The target was an acylphosphatase from Lentisphaerota, a member of a family of small enzymes that hydrolyze acyl phosphates. The site lay across several of its strands and an adjoining loop near the C-terminus.

The target sequence: MSDIARCVRVHGRVTGVGFRYATLRQAGPYGTLKGYVRNVDSFTVECLLQGETGEVQAMVAWLRQGPPSARVTDFQVAEMPLDPELPTFQMTF

The starting binder, a nanobody: QVQLVESGGGLVQAGGSLRLSCTASGRTDGITLSAWFRQAPGKEREFLATVVLRNGKAYYMDSVKGRFTISRDKGKNTVYLQMDSLKPEDTAVYYCTALRRSGDRTYYWGQGTQVTVSS

Folding the sequences together gives this model.
Amino acid sequence: MSDIARCVRVHGRVTGVGFRYATLRQAGPYGTLKGYVRNVDSFTVECLLQGETGEVQAMVAWLRQGPPSARVTDFQVAEMPLDPELPTFQMTF
Amino acid sequence: QVQLVESGGGLVQAGGSLRLSCTASGRTDGITLSAWFRQAPGKEREFLATVVLRNGKAYYMDSVKGRFTISRDKGKNTVYLQMDSLKPEDTAVYYCTALRRSGDRTYYWGQGTQVTVSS
């Protein structure tokens, strides 16, 4: 019911495999999502998700596997405070 | 680096009030947002309220809206949580947090302060 915020870090063969684009497409149907997806380094994608609890939880669950082209070897989720000034979900660099 | 120190916790009877304080020290430049969470025994940590430091705008979860007020005093690097109409269900460890947005986002936590509301 209420909004939550999560920061997800996905480690492995996750850069150069369309991970960020796939994440953006996966987020497209959700109406409340704010935040971003970005490459942190050659082996790590970070995804900040804020929005309705069900939408954020669905995205976190999807991110554990990512697109078929990725190989996730480590997966970390951290709680984040809600940020009322966070923009609509987008890819950043 | 930033250190956050909470104070103001304690034992209070139901219906009472407490004011928690969170004072930041160290390199506080770039901190843009502060928030309060709580965690009751056996439960997941729960977000309560956030305040945007540059303008004081606040956001509250429904569970505390109308009873809790988050505010800040930029001159003192301090954020407050005023808790009114306390209930036994508010018993928890209360944590202050701060977010530095620039560069690598950095998320700081205080040690927590215990709030116990007796019936």

All structures and outcomes here came from computation, not from experiment. Residues are numbered sequentially along each chain, without an antibody numbering scheme. Each mutant of the binder was compared with the reference, the best design up to that point. Initially this was the starting nanobody, which the model could not place reliably on the target, so its contacts were unknown.

The first mutant carried T50->D in CDR2. When it was modeled, the complex was destabilized. Its position on the target remained uncertain, so no contact explained the cost of the added negative charge.

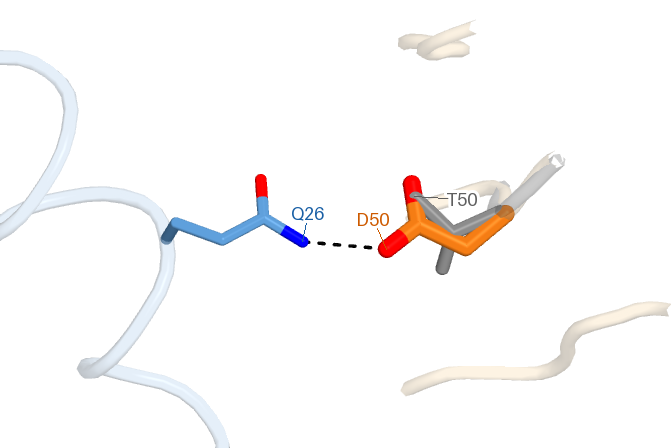
T50->D near target Q26, with the old binder laid onto the new pose; the old side chain is gray, the new one orange and target residues blue. Only one of the repeated predictions is pictured each time, with dashes for its possible hydrogen bonds; some don't hold up in repeat predictions, and the text doesn't count them.

Y59->F removed a hydroxyl from CDR2. Taken alone, this mutant was predicted to bind about as tightly as the reference. F59 rested against target P84, and the hydroxyl seemed dispensable, but the mutation was not kept.

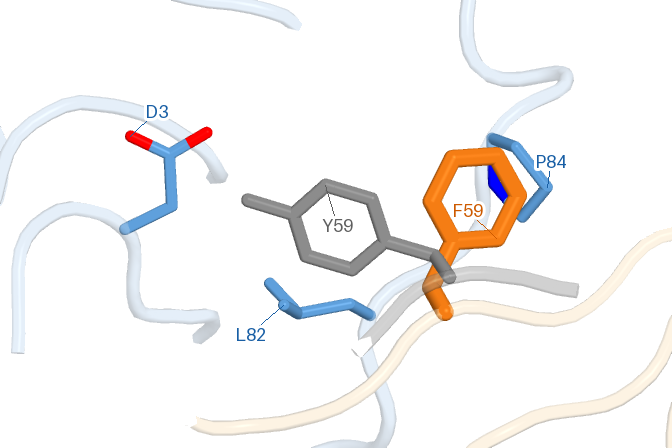
Y59->F with target D3, L82 and P84.

L33->K put a positive charge in place of a CDR1 leucine. Of the two designs, the better predicted binder was the reference. The mutant found no dependable binding position, leaving the reason open.

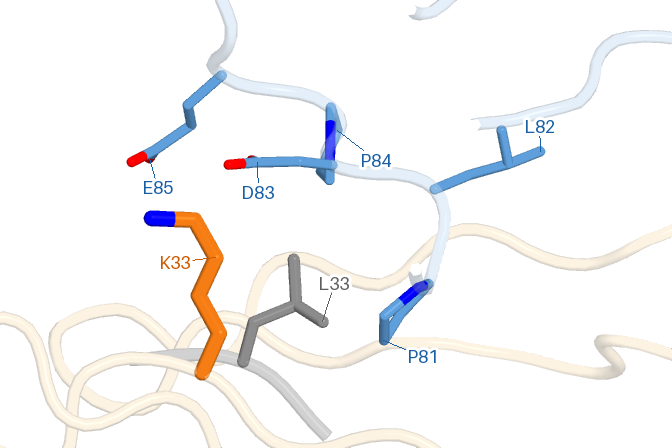
L33->K with target residues P81 through E85.

The next mutant combined L33->W, Y59->L and R101->H, one in each CDR. With these introduced, predicted binding declined. The placement was again unreliable, and no single mutation could be blamed.

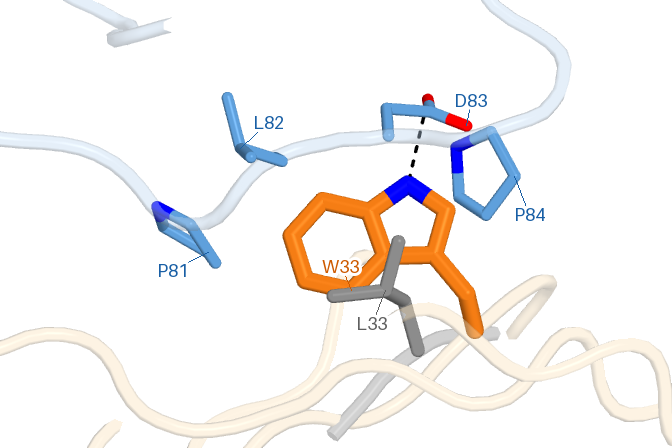
L33->W with target residues P81 through P84.

R105->I exchanged a long, charged CDR3 side chain for a branched hydrophobic one. Following this mutation, predicted binding was enhanced, and the mutant became the reference. The nanobody now had a credible position, with I105 against target Y36. Isoleucine probably suited this partly nonpolar strand surface better than arginine did.

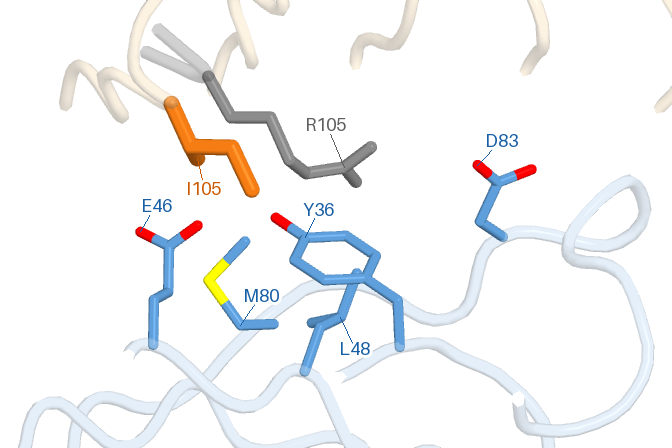
R105->I with target Y36, E46, L48, M80 and D83.

Y107->R replaced a CDR3 ring that lay against target M80. When it was modeled, the complex was strongly destabilized. The nanobody lost its defined position, plausibly because a charged group made a poor partner for methionine.

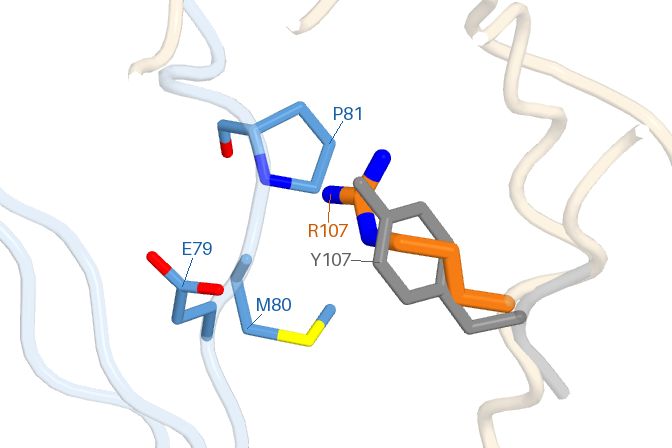
Y107->R laid onto the earlier design's pose, with target E79, M80 and P81.

T50->I, V52->K and R101->L came together. T50 had touched target L82 and hydrogen-bonded to its backbone, V52 had leaned on target P84 and E85, and R101 had formed a salt bridge with target D83. This mutant was expected to bind far less tightly than the reference. It could not be placed with confidence. Losing the hydrogen bond, losing the salt bridge or crowding the loop with lysine could each have contributed.

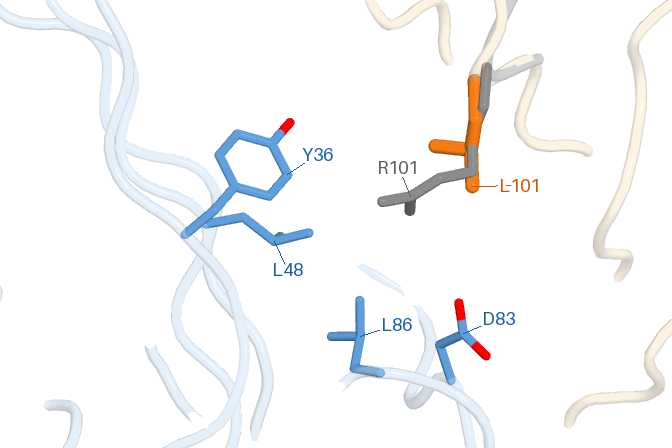
R101->L laid onto the earlier design's pose, with target Y36, L48, D83 and L86.

Y59->D changed a tyrosine that now rested on target L82. Of the two designs, the model favored the reference. The mutant's position was uncertain, and a short, charged aspartate was probably a poor cover for leucine.

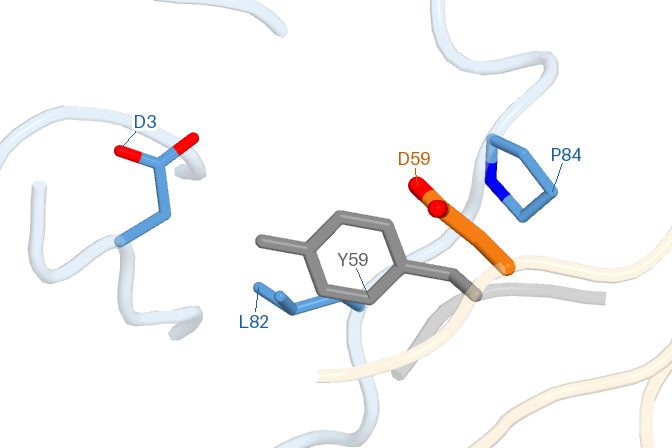
Y59->D with target D3, L82 and P84.

L99->F enlarged a CDR3 residue that touched target M80. With it introduced, predicted binding held steady, and the reference stayed. F99 kept that contact, while binder Y59 reached target P84 and binder I105 reached target E46 and M80. The ring apparently fitted, but the extra contacts brought no clear benefit.

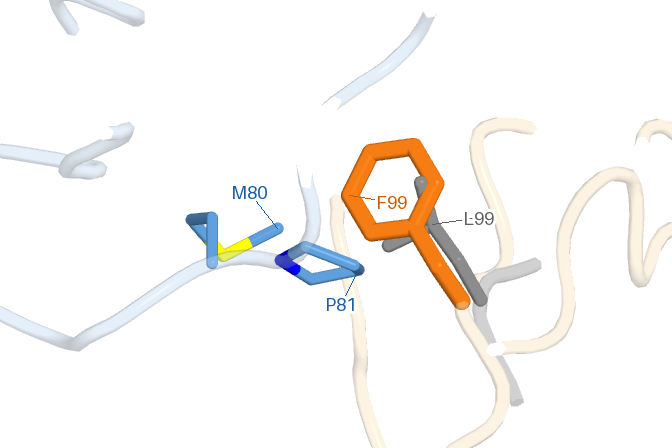
L99->F with target M80 and P81.

R101->V changed only the arginine paired with target D83. Following this mutation, predicted binding was sharply reduced. No reliable arrangement remained. Valine has neither the reach nor the charge to pair with aspartate, which suggested that the salt bridge was an anchor.

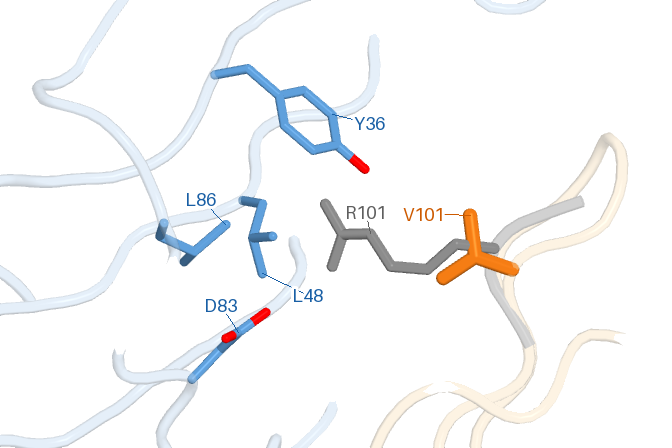
R101->V with target Y36, L48, D83 and L86.

Y59->H put a smaller ring where tyrosine met target L82. When it was modeled, the complex was essentially unaffected, and the reference was retained. H59 still lay against L82. Together with the phenylalanine and aspartate results, this suggested that a ring mattered more than which ring it was.

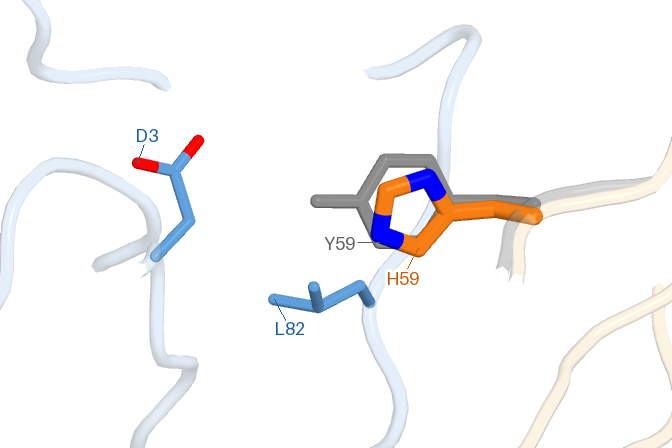
Y59->H with target D3 and L82.

A35->Y added bulk to a CDR1 alanine that touched target P81. Taken alone, this mutant was predicted to bind much less tightly than the reference. It had no settled position, most likely because tyrosine needed the space occupied by the proline.

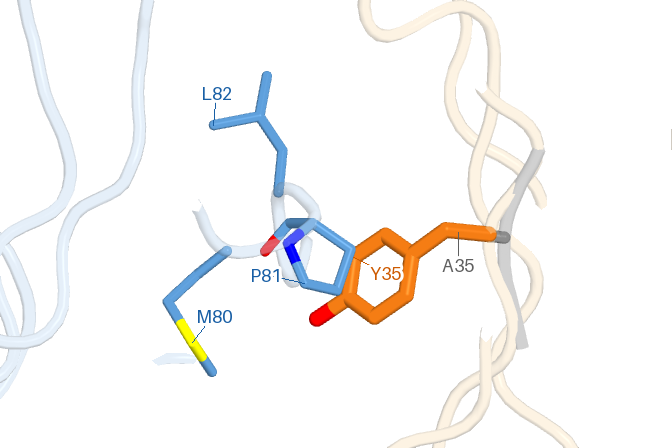
A35->Y laid onto the earlier design's pose, with target M80, P81 and L82.

Y107->L swapped the ring beside target M80 for a smaller aliphatic side chain. The better predicted binder was the mutant, by a wide margin, and it became the reference. L107 touched both target M80 and P81. Binder K57 gained contact with target E85 and binder Y59 with target P84, while binder I105 left target Y36 and gained M80. Leucine seemed to fit the methionine and proline more closely, letting the rest of the interface settle.

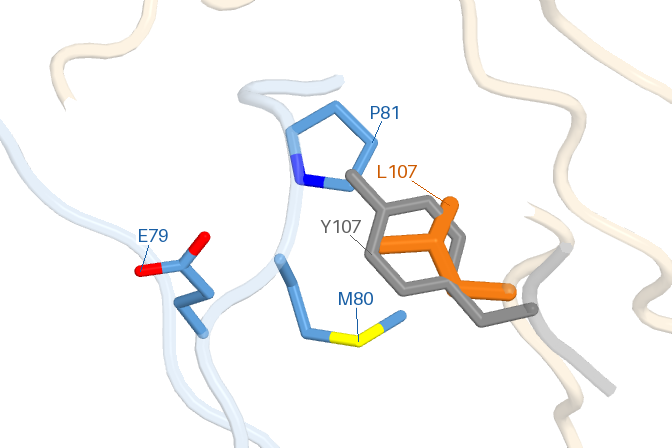
Y107->L with target E79, M80 and P81.

I105->P altered a residue that now contacted target E46, L48 and M80, and whose backbone hydrogen-bonded to target R9. With proline introduced, predicted binding declined. Of these contacts only E46 remained, although binder D104 gained a salt bridge with R9. Proline's short reach and constrained backbone probably cost more than the new pairing returned.

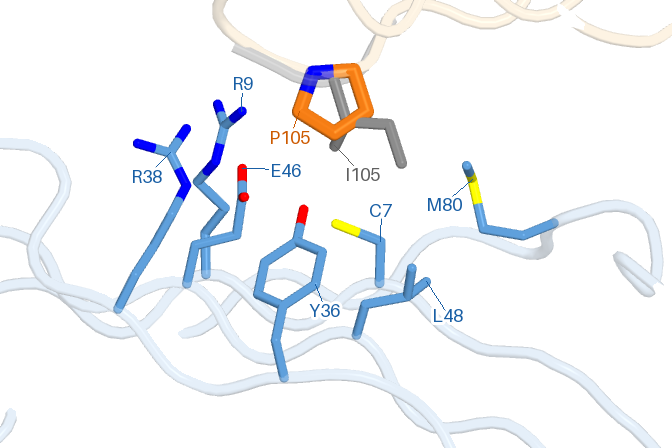
I105->P with target C7, R9, Y36, R38, E46, L48 and M80.

L33->V shortened a side chain that spanned target P81 and D83. Following this mutation, predicted binding was greatly reduced. V33 reached only D83, and binder K57 and Y59 lost their contacts with target E85 and P84, respectively. Given the earlier lysine result, the position appeared to need both leucine's length and its nonpolar tip.

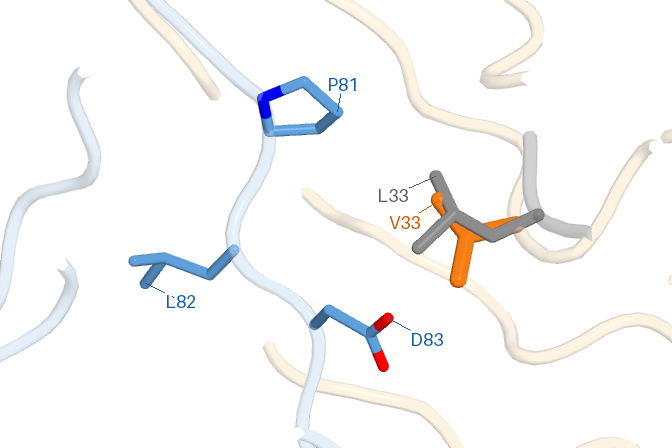
L33->V with target P81, L82 and D83.

Another mutant joined K57->R, Y59->H and D104->R. K57 had touched target P84 and E85, Y59 had touched target L82 and P84, and D104 had formed a salt bridge with target R38. When the three were modeled together, the complex was stabilized, and this mutant became the reference.

R57 and H59 kept their predecessors' contacts, and R57 added a hydrogen bond to the backbone of target P84. R104 lay against target V40 and paired with target D41, despite sitting near the like-charged target R9. The backbone of binder G103 also hydrogen-bonded to target R38. The new polar contacts may have driven the gain, but neither arginine was tested alone, and Y59->H had been neutral in an earlier reference.

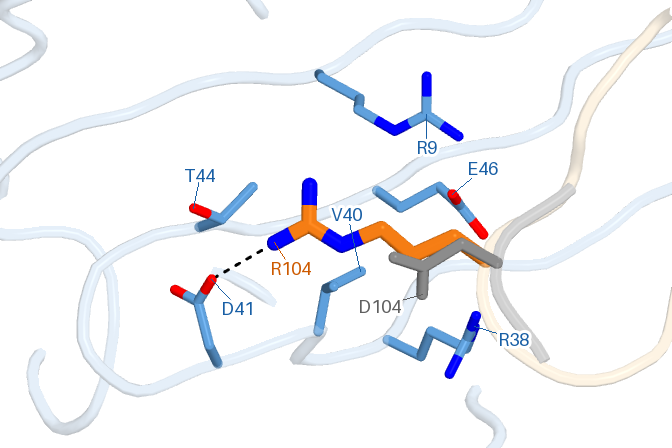
D104->R with target R9, R38, V40, D41, T44 and E46.

L107->F placed a ring where leucine met target M80 and P81. Taken alone, this mutant was expected to bind far less tightly than the reference. F107 still touched both, but binder L33 lost target P81 and binder W109 lost target E79. The ring probably nudged its neighbors away, consistent with leucine having outperformed tyrosine.

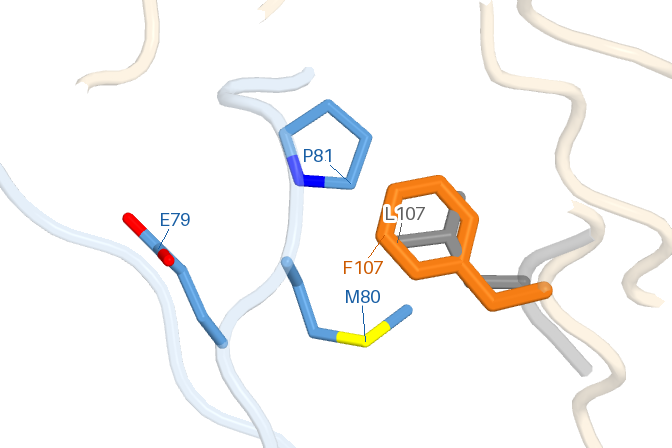
L107->F with target E79, M80 and P81.

S34->M was combined with two reversions, I105->R and L107->Y. S34 had no consistent target contact. I105 had engaged target R9, E46, L48 and M80, and L107 had touched target M80 and P81. Of the two designs, the reference was by far the better predicted binder.

The nanobody shifted on the target. M34 made no lasting contact, Y107 kept target M80 and P81, and R105 met target Y36 and L48 and paired with D83. Binder F37 gained target M80 and the backbone of binder F47 bonded to target E79, but binder R104 came near the like-charged target R38. Binder R45 lost its salt bridge to target E79, and binder N55 and R57 lost their hydrogen bonds to the target loop. The earlier single mutants pointed toward the reversions as the cause, though this mutant could not separate the three changes.

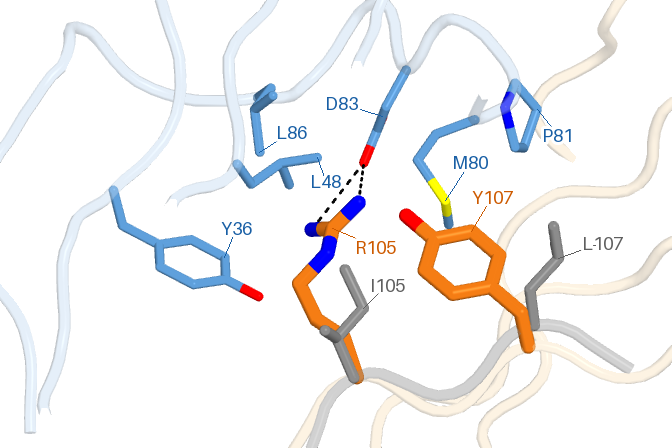
I105->R and L107->Y, with the old binder laid onto the new pose and target Y36, L48, M80, P81, D83 and L86 drawn.

The best design overall carried K57->R, Y59->H, D104->R, R105->I and Y107->L. It had a confidently modeled interface and was predicted to bind far better than the starting nanobody.

Its sequence: QVQLVESGGGLVQAGGSLRLSCTASGRTDGITLSAWFRQAPGKEREFLATVVLRNGRAHYMDSVKGRFTISRDKGKNTVYLQMDSLKPEDTAVYYCTALRRSGRITLYWGQGTQVTVSS

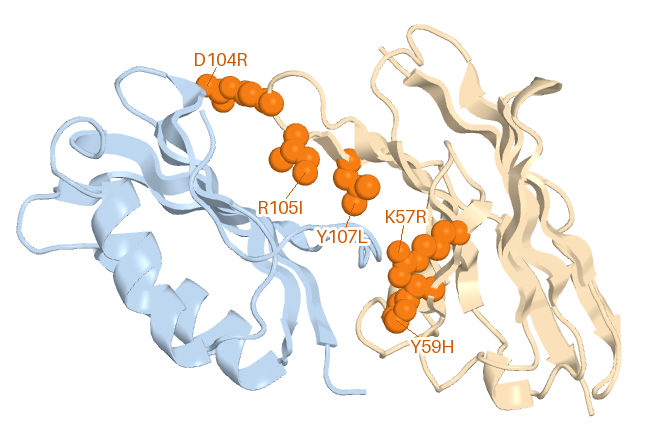
The final complex, with the target pale blue, the binder pale orange and side chains that differ from the start as orange spheres.

Above all, the predictions favored a close nonpolar fit around target M80 and P81. On the binder, that meant leucine at 33 and 107, a small residue at 35, isoleucine at 105 reaching onto the strands, and leucine or phenylalanine at 99. Framework F37 and F47 also enclosed target P81, and a ring at binder position 59 covered target L82 and P84.

Around this core, the favored design met the target's acidic residues with arginines. Binder R101 paired with target D83 and had the strongest support from the mutants. Binder R104 paired with target D41, while the untested R45 and R54 paired with target E79 and E85. Binder T50 and R57 hydrogen-bonded to the loop's backbone.

The predictions argued against bulk at binder position 35, aromatic rings or arginine at 107, lysine or valine at 33, aspartate at 50 or 59, proline or arginine at 105, and giving up the arginine at 101.